Scientist: The target is a DUF2917 domain-containing protein from Verrucomicrobiales, possibly just one domain of it: MQTILPNSVLTRFFTKDRSRPQIRRTELSSRGLLTETFSKGGGITCVRGSLWITRNGQPEDILLRAGDRLTCGRRSGFVIEALEDAVVEVVC

The starting binder is a nanobody: EVQLVESGGGLVQAGGSLGLSCSASGLIFSRSLMGWYRQAPGKQREFVARILFSGSPEYADTVKGRFTISRDNAKNTVYLQMNSLKPEDTAVYYCSSFEQFGAEYWGQGTLVTVSS

Folding the sequences together gives this model.
């Protein structure tokens, strides 16, 4: 229920609250894969382990260790590969 | 058809240095994550170093500051420079490649023996 403040009431009346990010946690076994796309942007966080990340159509790869974050632009796609057992958090 | 061939192993005194190389064929080297692992007798294989295809390296804590991984995409070769060697570095060193989508290949290994 989001009926708590005047701005919240207005937001609930005309639109759902879309300012709240969606956060998903995924556990990956070593060499596990996760594919993510970000139509409006978002982020990838390595919570545990190590992640090898490539962006579709781009020349560079990225390593995220535990605690590292990657900001992901609009209309971007990524392949996330676990180099060891890992936990990844995706924010859309 | 993928082949990884290590070279440069041998006997070296503690405190010494040794350079390993690994020639790769049958894969898209410029898009592969390359690495070095080692296995001492009676022990499990352990990570030593890896290098992203963009050139960023990562090291195991036990070798950080002593070992340097590098790659030459024109020669399809990855290198491991090992300095300040210790007897506990004695192991068979394996070259590895990790392709996109989880395919992984291994070389046959090269023996490094560090005498005290």
């Amino acid at each position: 229920m989001q009926t708590i403040l005047p701005n919240s009431v207005l937001t609930r009346f005309f639109t759902k609250d879309r300012s709240r990010p969606q956060i998903r946690r995924t556990e990956l076994s070593s060499r596990g894969l996760l594919t993510e796309t970000f139509s409006k942007g978002g982020g990838i966080t390595c919570v545990r382990g190590s992640l090898w990340i490539t962006r579709n159509g781009q020349p560079e790869d990225i390593l995220l260790r535990a605690g590292d974050r990657l900001t992901c632009g609009r209309r971007s796609g990524f392949v996330i590969e676990a180099l060891e057992d890992a936990v990844v958090e995706v924010v859309c | 058809e993928v082949q990884l061939v290590e070279s440069g192993g041998g006997l070296v005194q503690a405190g010494g240095s040794l350079g390993l190389s690994c020639s790769a064929s049958g894969l898209i080297f410029s898009r592969s994550l390359m690495g070095w692992y080692r296995q001492a007798p009676g022990k499990q294989r352990e990570f030593v170093a890896r290098i992203l295809f963009s050139g960023s390296p990562e090291y195991a804590d036990t070798v950080k500051g002593r070992f340097t991984i590098s790659r030459d995409n024109a020669k399809n070769t990855v290198y491991l420079q090992m300095n300040s060697l210790k007897p506990e570095d004695t192991a068979v060193y394996y070259c590895s490649s990790f392709e996109q989508f989880g395919a992984e290949y291994w070389g046959q290994g090269t023996l490094v023996t560090v005498s005290s």

Where do they meet?

Colleague: On target strands carrying R31, L33, W52, T54, L63, V79 and E81, and loops carrying D61 and L83. The binder's CDR1 touches target W52 and L83, CDR2 lies along target D61 to L63, and CDR3 reaches target R31, L33 and V79. Numbering is sequential along each chain, without an antibody scheme. All structures and binding effects here are computed, with no experimental measurement behind them.

Scientist: Each round mutates the parent, the best binder so far. What happens with R50E and S54I in CDR2?

Colleague: Predicted affinity decreases sharply. Binder R50 rests against target L83, and binder S54 hydrogen-bonds to target D61. The mutations reverse a charge and remove a hydroxyl, and either could matter. The variant has no reliable pose to examine, so the starting design remains the parent.

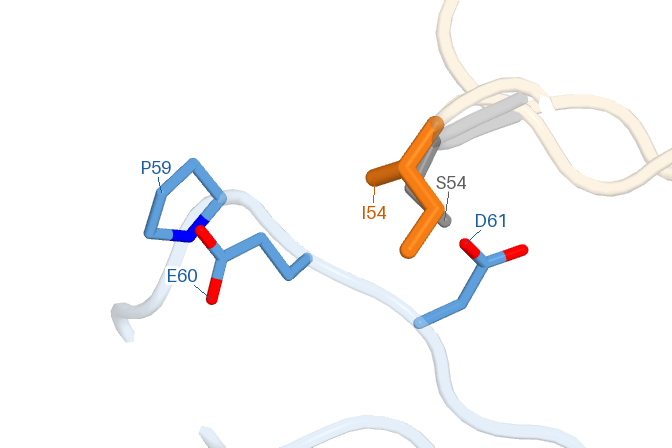
S54I overlaid on the parent's pose near target P59, E60 and D61, with the old side chain gray, the new one orange and target residues blue. Only one of the repeated predictions is pictured each time, with dashes for its possible hydrogen bonds; the description keeps to bonds found in a majority of the models.

Scientist: What about L33K in CDR1?

Colleague: It is predicted to weaken binding greatly. The leucine sits against target W52 and L83, both hydrophobic. The variant cannot be placed with confidence, but burying a charged lysine there would plausibly be costly.

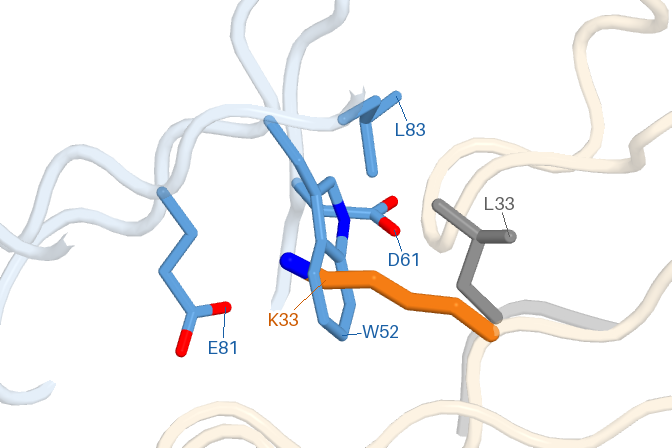
L33K overlaid on the parent's pose, with target W52, D61, E81 and L83.

Scientist: And L52I in CDR2?

Colleague: Predicted affinity increases, and this becomes the parent. Isoleucine keeps leucine's contacts with target D61, I62 and L63 and adds target W52. Branching nearer the backbone may fit this surface better. Nearby, binder S56 takes over the target L63 contact from binder E58, which now hydrogen-bonds to target S50, though close to the like charge of target E84.

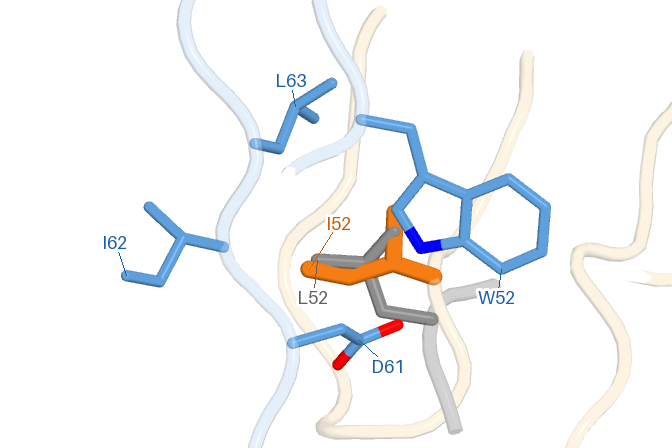
L52I with target W52, D61, I62 and L63.

Scientist: How do S56A in CDR2 and F98M in CDR3 fare?

Colleague: Together they are predicted to strengthen binding, and both carry forward. Alanine keeps the serine's contact with target L63, a nonpolar neighbour. In the parent, F98 only grazes target R31 and W52, whereas the flexible methionine settles against both. Binder Q100 gains contact with target E81 and a hydrogen bond to the target W52 backbone, while binder E104 loses its salt bridge to target R31. The credit cannot be divided between the mutations.

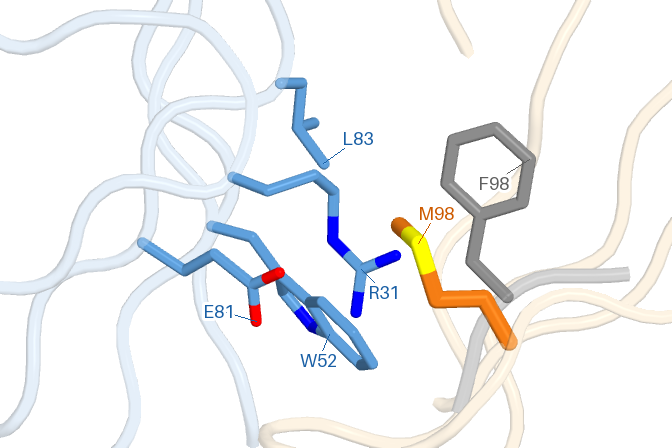
F98M with target R31, W52, E81 and L83.

Scientist: What comes of P57Y in CDR2 with Q100R in CDR3?

Colleague: Predicted affinity increases, making this the new parent. Position 57 keeps its backbone hydrogen bond to target R65. Arginine retains glutamine's hydrogen bonds to target T54 and the W52 backbone, adds one to the V79 backbone, lies against I53 and T54, and forms a salt bridge with E81. Binder M98 also reaches target L83, and the binder F101 backbone bonds to target E81. Arginine's length and charge offer an appealing explanation, but tyrosine may contribute too.

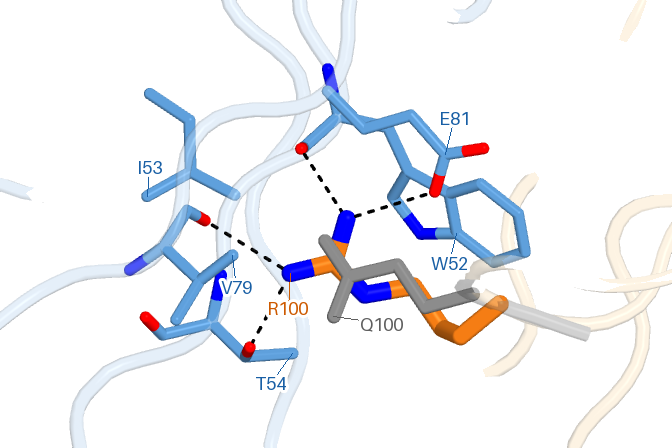
Q100R with target W52, I53, T54, V79 and E81.

Scientist: Suppose the next round makes I52Y.

Colleague: There is a large decrease in predicted affinity. Tyrosine hydrogen-bonds to target S50 and touches L63 and L83, but gives up isoleucine's contacts with W52, D61 and I62. Binder F53 and S54 lose their backbone hydrogen bonds to target D61. The larger ring seems to displace CDR2, and a new salt bridge from binder E58 to target R65 does not compensate.

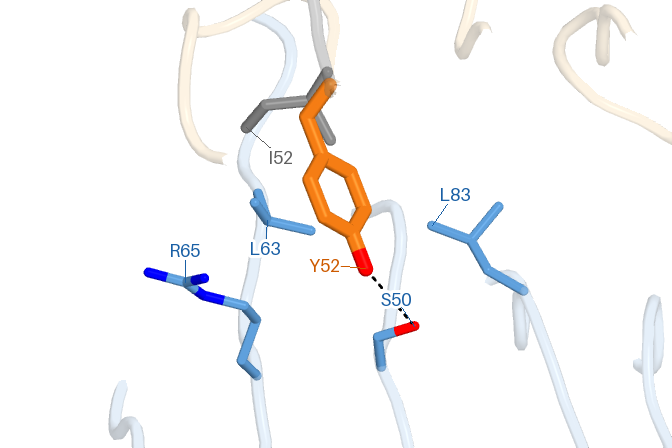
I52Y with the parent overlaid on the new pose, showing target S50, L63, R65 and L83.

Scientist: What do E99D and R100L do in CDR3?

Colleague: They are predicted to weaken binding severely, and no dependable pose emerges. In the parent, E99 bonds through its backbone to target R31, which aspartate could in principle also do. Leucine cannot reproduce arginine's side-chain hydrogen bonds or salt bridge to target E81, making it the likelier cause, though neither mutation is isolated.

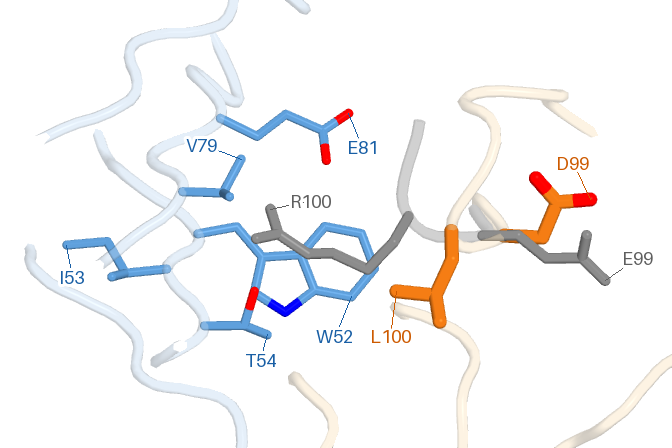
R100L and E99D overlaid on the parent's pose, with target W52, I53, T54, V79 and E81.

Scientist: And A56I in CDR2?

Colleague: Predicted affinity decreases steeply. Isoleucine still touches target L63, as alanine does, but binder F53 loses its contacts with target W52 and D61, including the backbone hydrogen bond. Extra bulk at 56 probably shifts the loop.

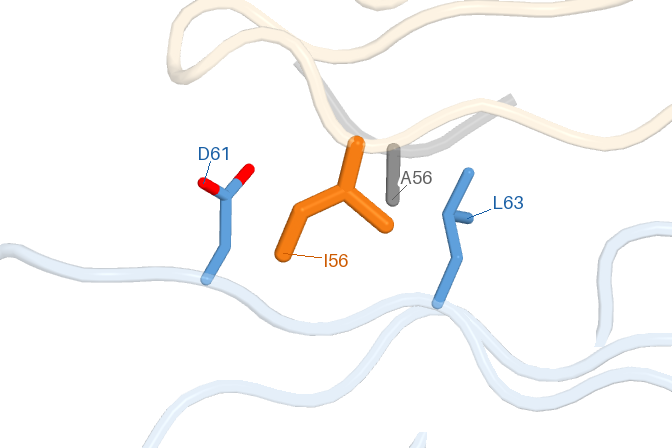
A56I with target D61 and L63.

Scientist: What if I52L restores the original leucine?

Colleague: That is predicted to weaken binding, so isoleucine stays. Leucine here touches the same target residues, W52, D61, I62 and L63, yet binder F53 loses its hold on target W52 and D61. Isoleucine's advantage may therefore lie partly in how it positions its neighbour.

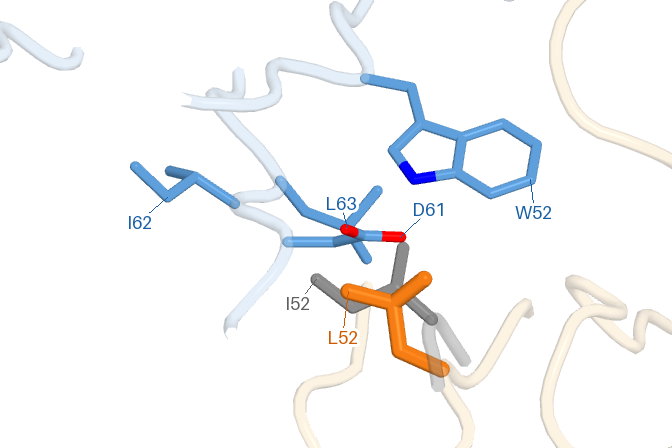
I52L with target W52, D61, I62 and L63.

Scientist: How about R50K and E58P, both in CDR2?

Colleague: Predicted affinity decreases greatly, and the variant's placement is uncertain. In the parent, R50 touches target L83, while E58 hydrogen-bonds to target S50 and lies against R65. Proline removes the like charge near target E84, but also sacrifices that hydrogen bond and constrains the backbone. Lysine keeps the positive charge with a different shape. Either could be responsible.

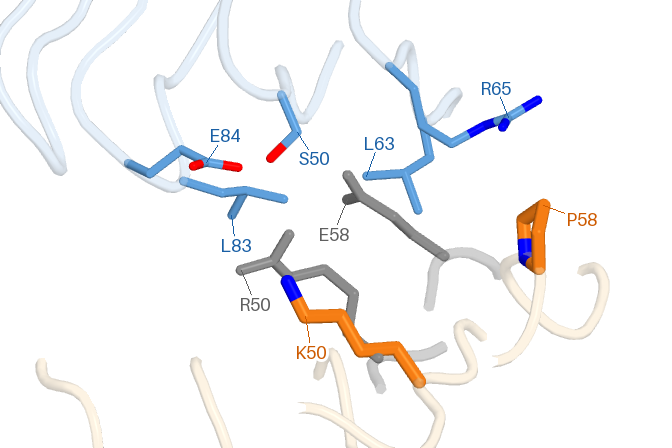
E58P and R50K with target S50, L63, R65, L83 and E84.

Scientist: And I52Y combined with Y57F?

Colleague: The pair is predicted to weaken binding substantially. Y52 reaches target L83 but loses target I62, and F57 has no persistent target contact, where tyrosine's backbone bonds to target R65. Binder A56 also leaves target L63. Since I52Y alone is already very unfavorable, this says little about the hydroxyl at 57.

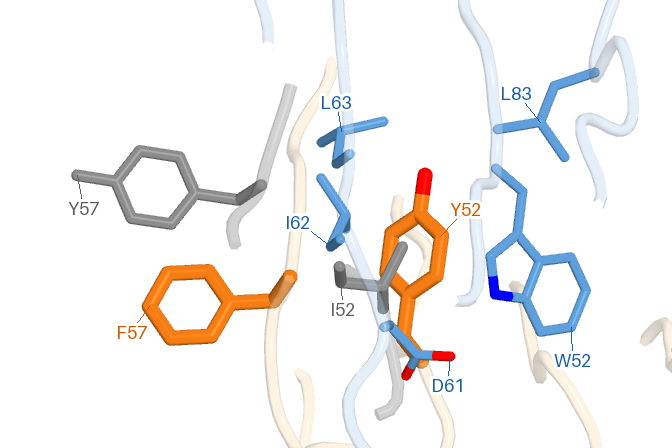
I52Y and Y57F with target W52, D61, I62, L63 and L83.

Scientist: What does F53R do in CDR2?

Colleague: It decreases predicted affinity. Phenylalanine lies against target W52 and D61, while arginine only brushes target P59 and D61. Binder I52 loses target W52, and binder S54 loses backbone-mediated bonds to target D61. A positive charge might seem suited to that acidic loop, but no salt bridge appears, and the ring's packing seems more useful.

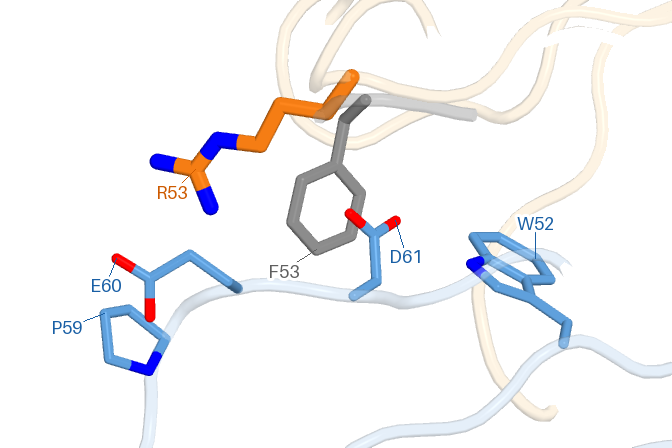
F53R with target W52, P59, E60 and D61.

Scientist: What about A56Y with E99F?

Colleague: A large decrease in predicted affinity follows. Y56 adds target I62 to its L63 contact, and F99 keeps the backbone bond to target R31. However, binder F53 comes away from target W52 and D61, and binder R100 loses its bond to target V79. The F53 change echoes A56I, suggesting crowding at 56, although E99F may share the blame.

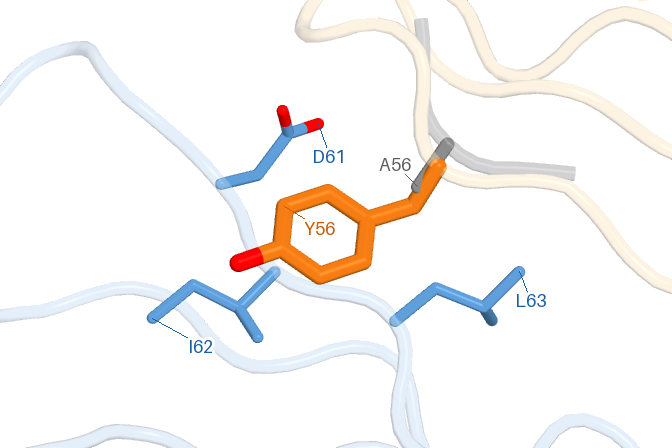
A56Y with target D61, I62 and L63.

Scientist: And L33F with I52V?

Colleague: These are predicted to weaken binding considerably. F33 keeps leucine's partners, target W52 and L83, but the shorter V52 no longer reaches target I62 or L63. Binder M98 loses target W52, and binder R100 loses packing against target T54 and its bond to V79. Valine may leave a gap, phenylalanine may crowd CDR3, or both.

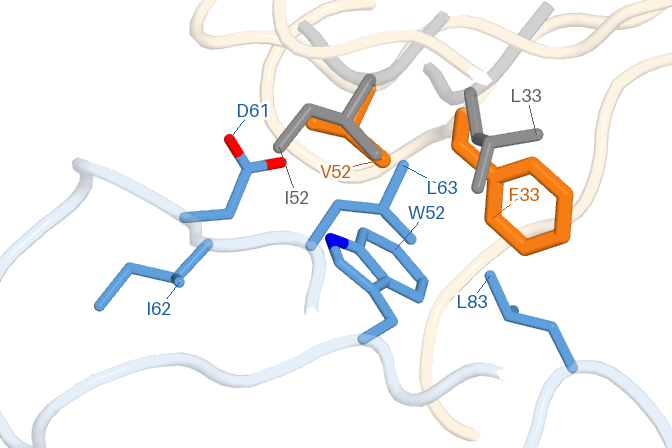
I52V and L33F with target W52, D61, I62, L63 and L83.

Scientist: How does the binder fare with R31A in CDR1 and F101Y in CDR3?

Colleague: Its predicted affinity decreases sharply. Binder position 31 only skims target W52, before and after. Y101 still lies against target L33 and V79 but loses the backbone bond to target E81, and binder F53 loses packing against target D61. These modest changes do not readily explain so large an effect.

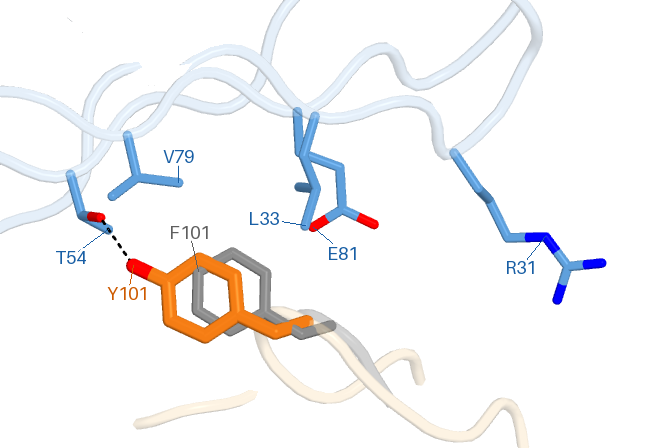
F101Y with target R31, L33, T54, V79 and E81.

Scientist: And F101Y paired with Y57R?

Colleague: That is also predicted to weaken binding greatly. R57 keeps the backbone bond to target R65, and Y101 keeps all of phenylalanine's contacts, though binder R100 loses packing against target T54. Again the contacts explain little. Both pairings put a hydroxyl near hydrophobic target L33 and V79, which may be unfavorable, but F101Y never appears alone.

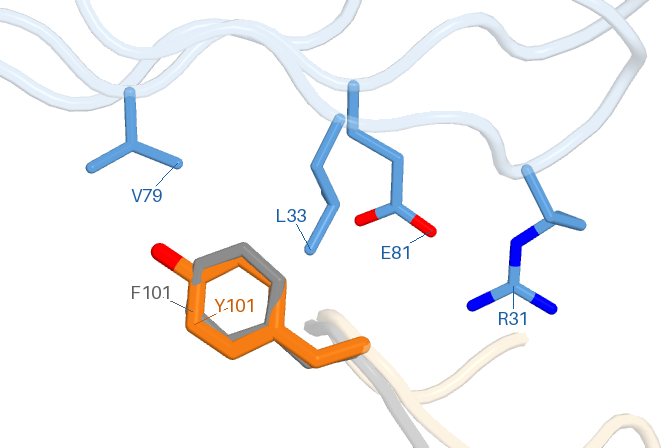
F101Y with target R31, L33, V79 and E81.

Scientist: What happens with Y57I and R100Y?

Colleague: Predicted affinity decreases steeply, with no trustworthy pose. The parent's Y57 bonds to target R65 through its backbone, whereas R100 relies on a long, charged side chain. Tyrosine at 100 cannot form the salt bridge to target E81, a plausible cause, though Y57I may also matter.

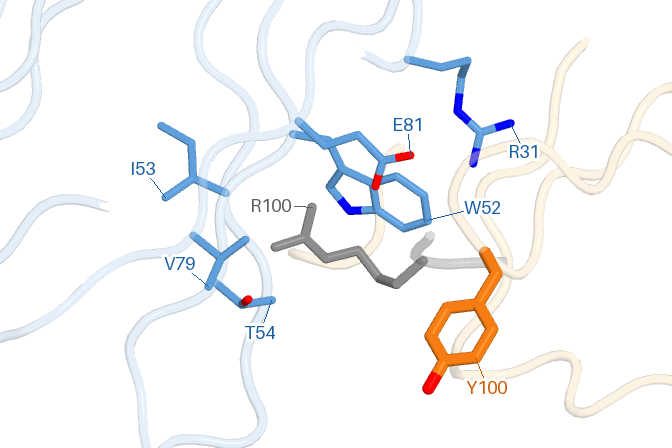
R100Y overlaid on the parent's pose, with target R31, W52, I53, T54, V79 and E81.

Scientist: Which design comes out best overall?

Colleague: The one carrying L52I, S56A, P57Y, F98M and Q100R. Its interface is confidently modelled, and its predicted affinity is far above that of the starting design: EVQLVESGGGLVQAGGSLGLSCSASGLIFSRSLMGWYRQAPGKQREFVARIIFSGAYEYADTVKGRFTISRDNAKNTVYLQMNSLKPEDTAVYYCSSMERFGAEYWGQGTLVTVSS

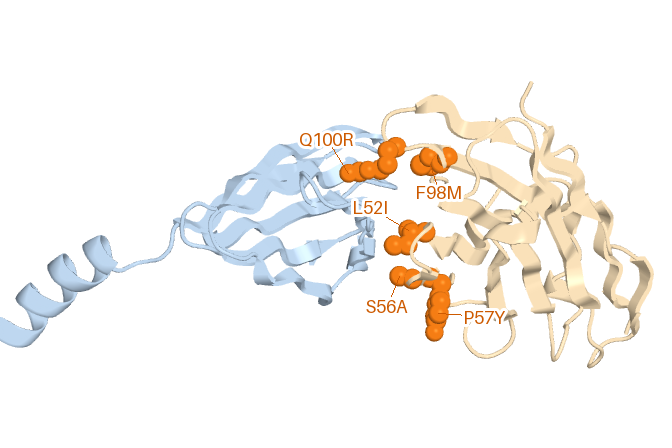
The final complex, with the target pale blue, the binder pale orange and side chains that differ from the start as orange spheres.

Scientist: So what does this target want from a binder?

Colleague: The predictions favor closely fitted hydrophobic side chains around target W52: leucine at binder 33, isoleucine at 52, phenylalanine at 53 and methionine at 98. Small alanine suits binder 56, beside target L63, apparently letting binder F53 and S54 keep their hydrogen bonds to target D61.

In CDR3, they favor arginine at 100, reaching target E81, T54 and nearby backbone, and phenylalanine at 101, against target L33 and V79. Binder R50, Y57 and E58 are also worth keeping, although the evidence for these, as for positions 54, 98, 100 and 101, comes only from paired mutations.

The clearest things to avoid are lysine at binder 33, tyrosine or leucine at 52, arginine at 53 and bulk at 56. In these models, a new contact seldom pays if it pulls CDR2 away from target W52 and D61.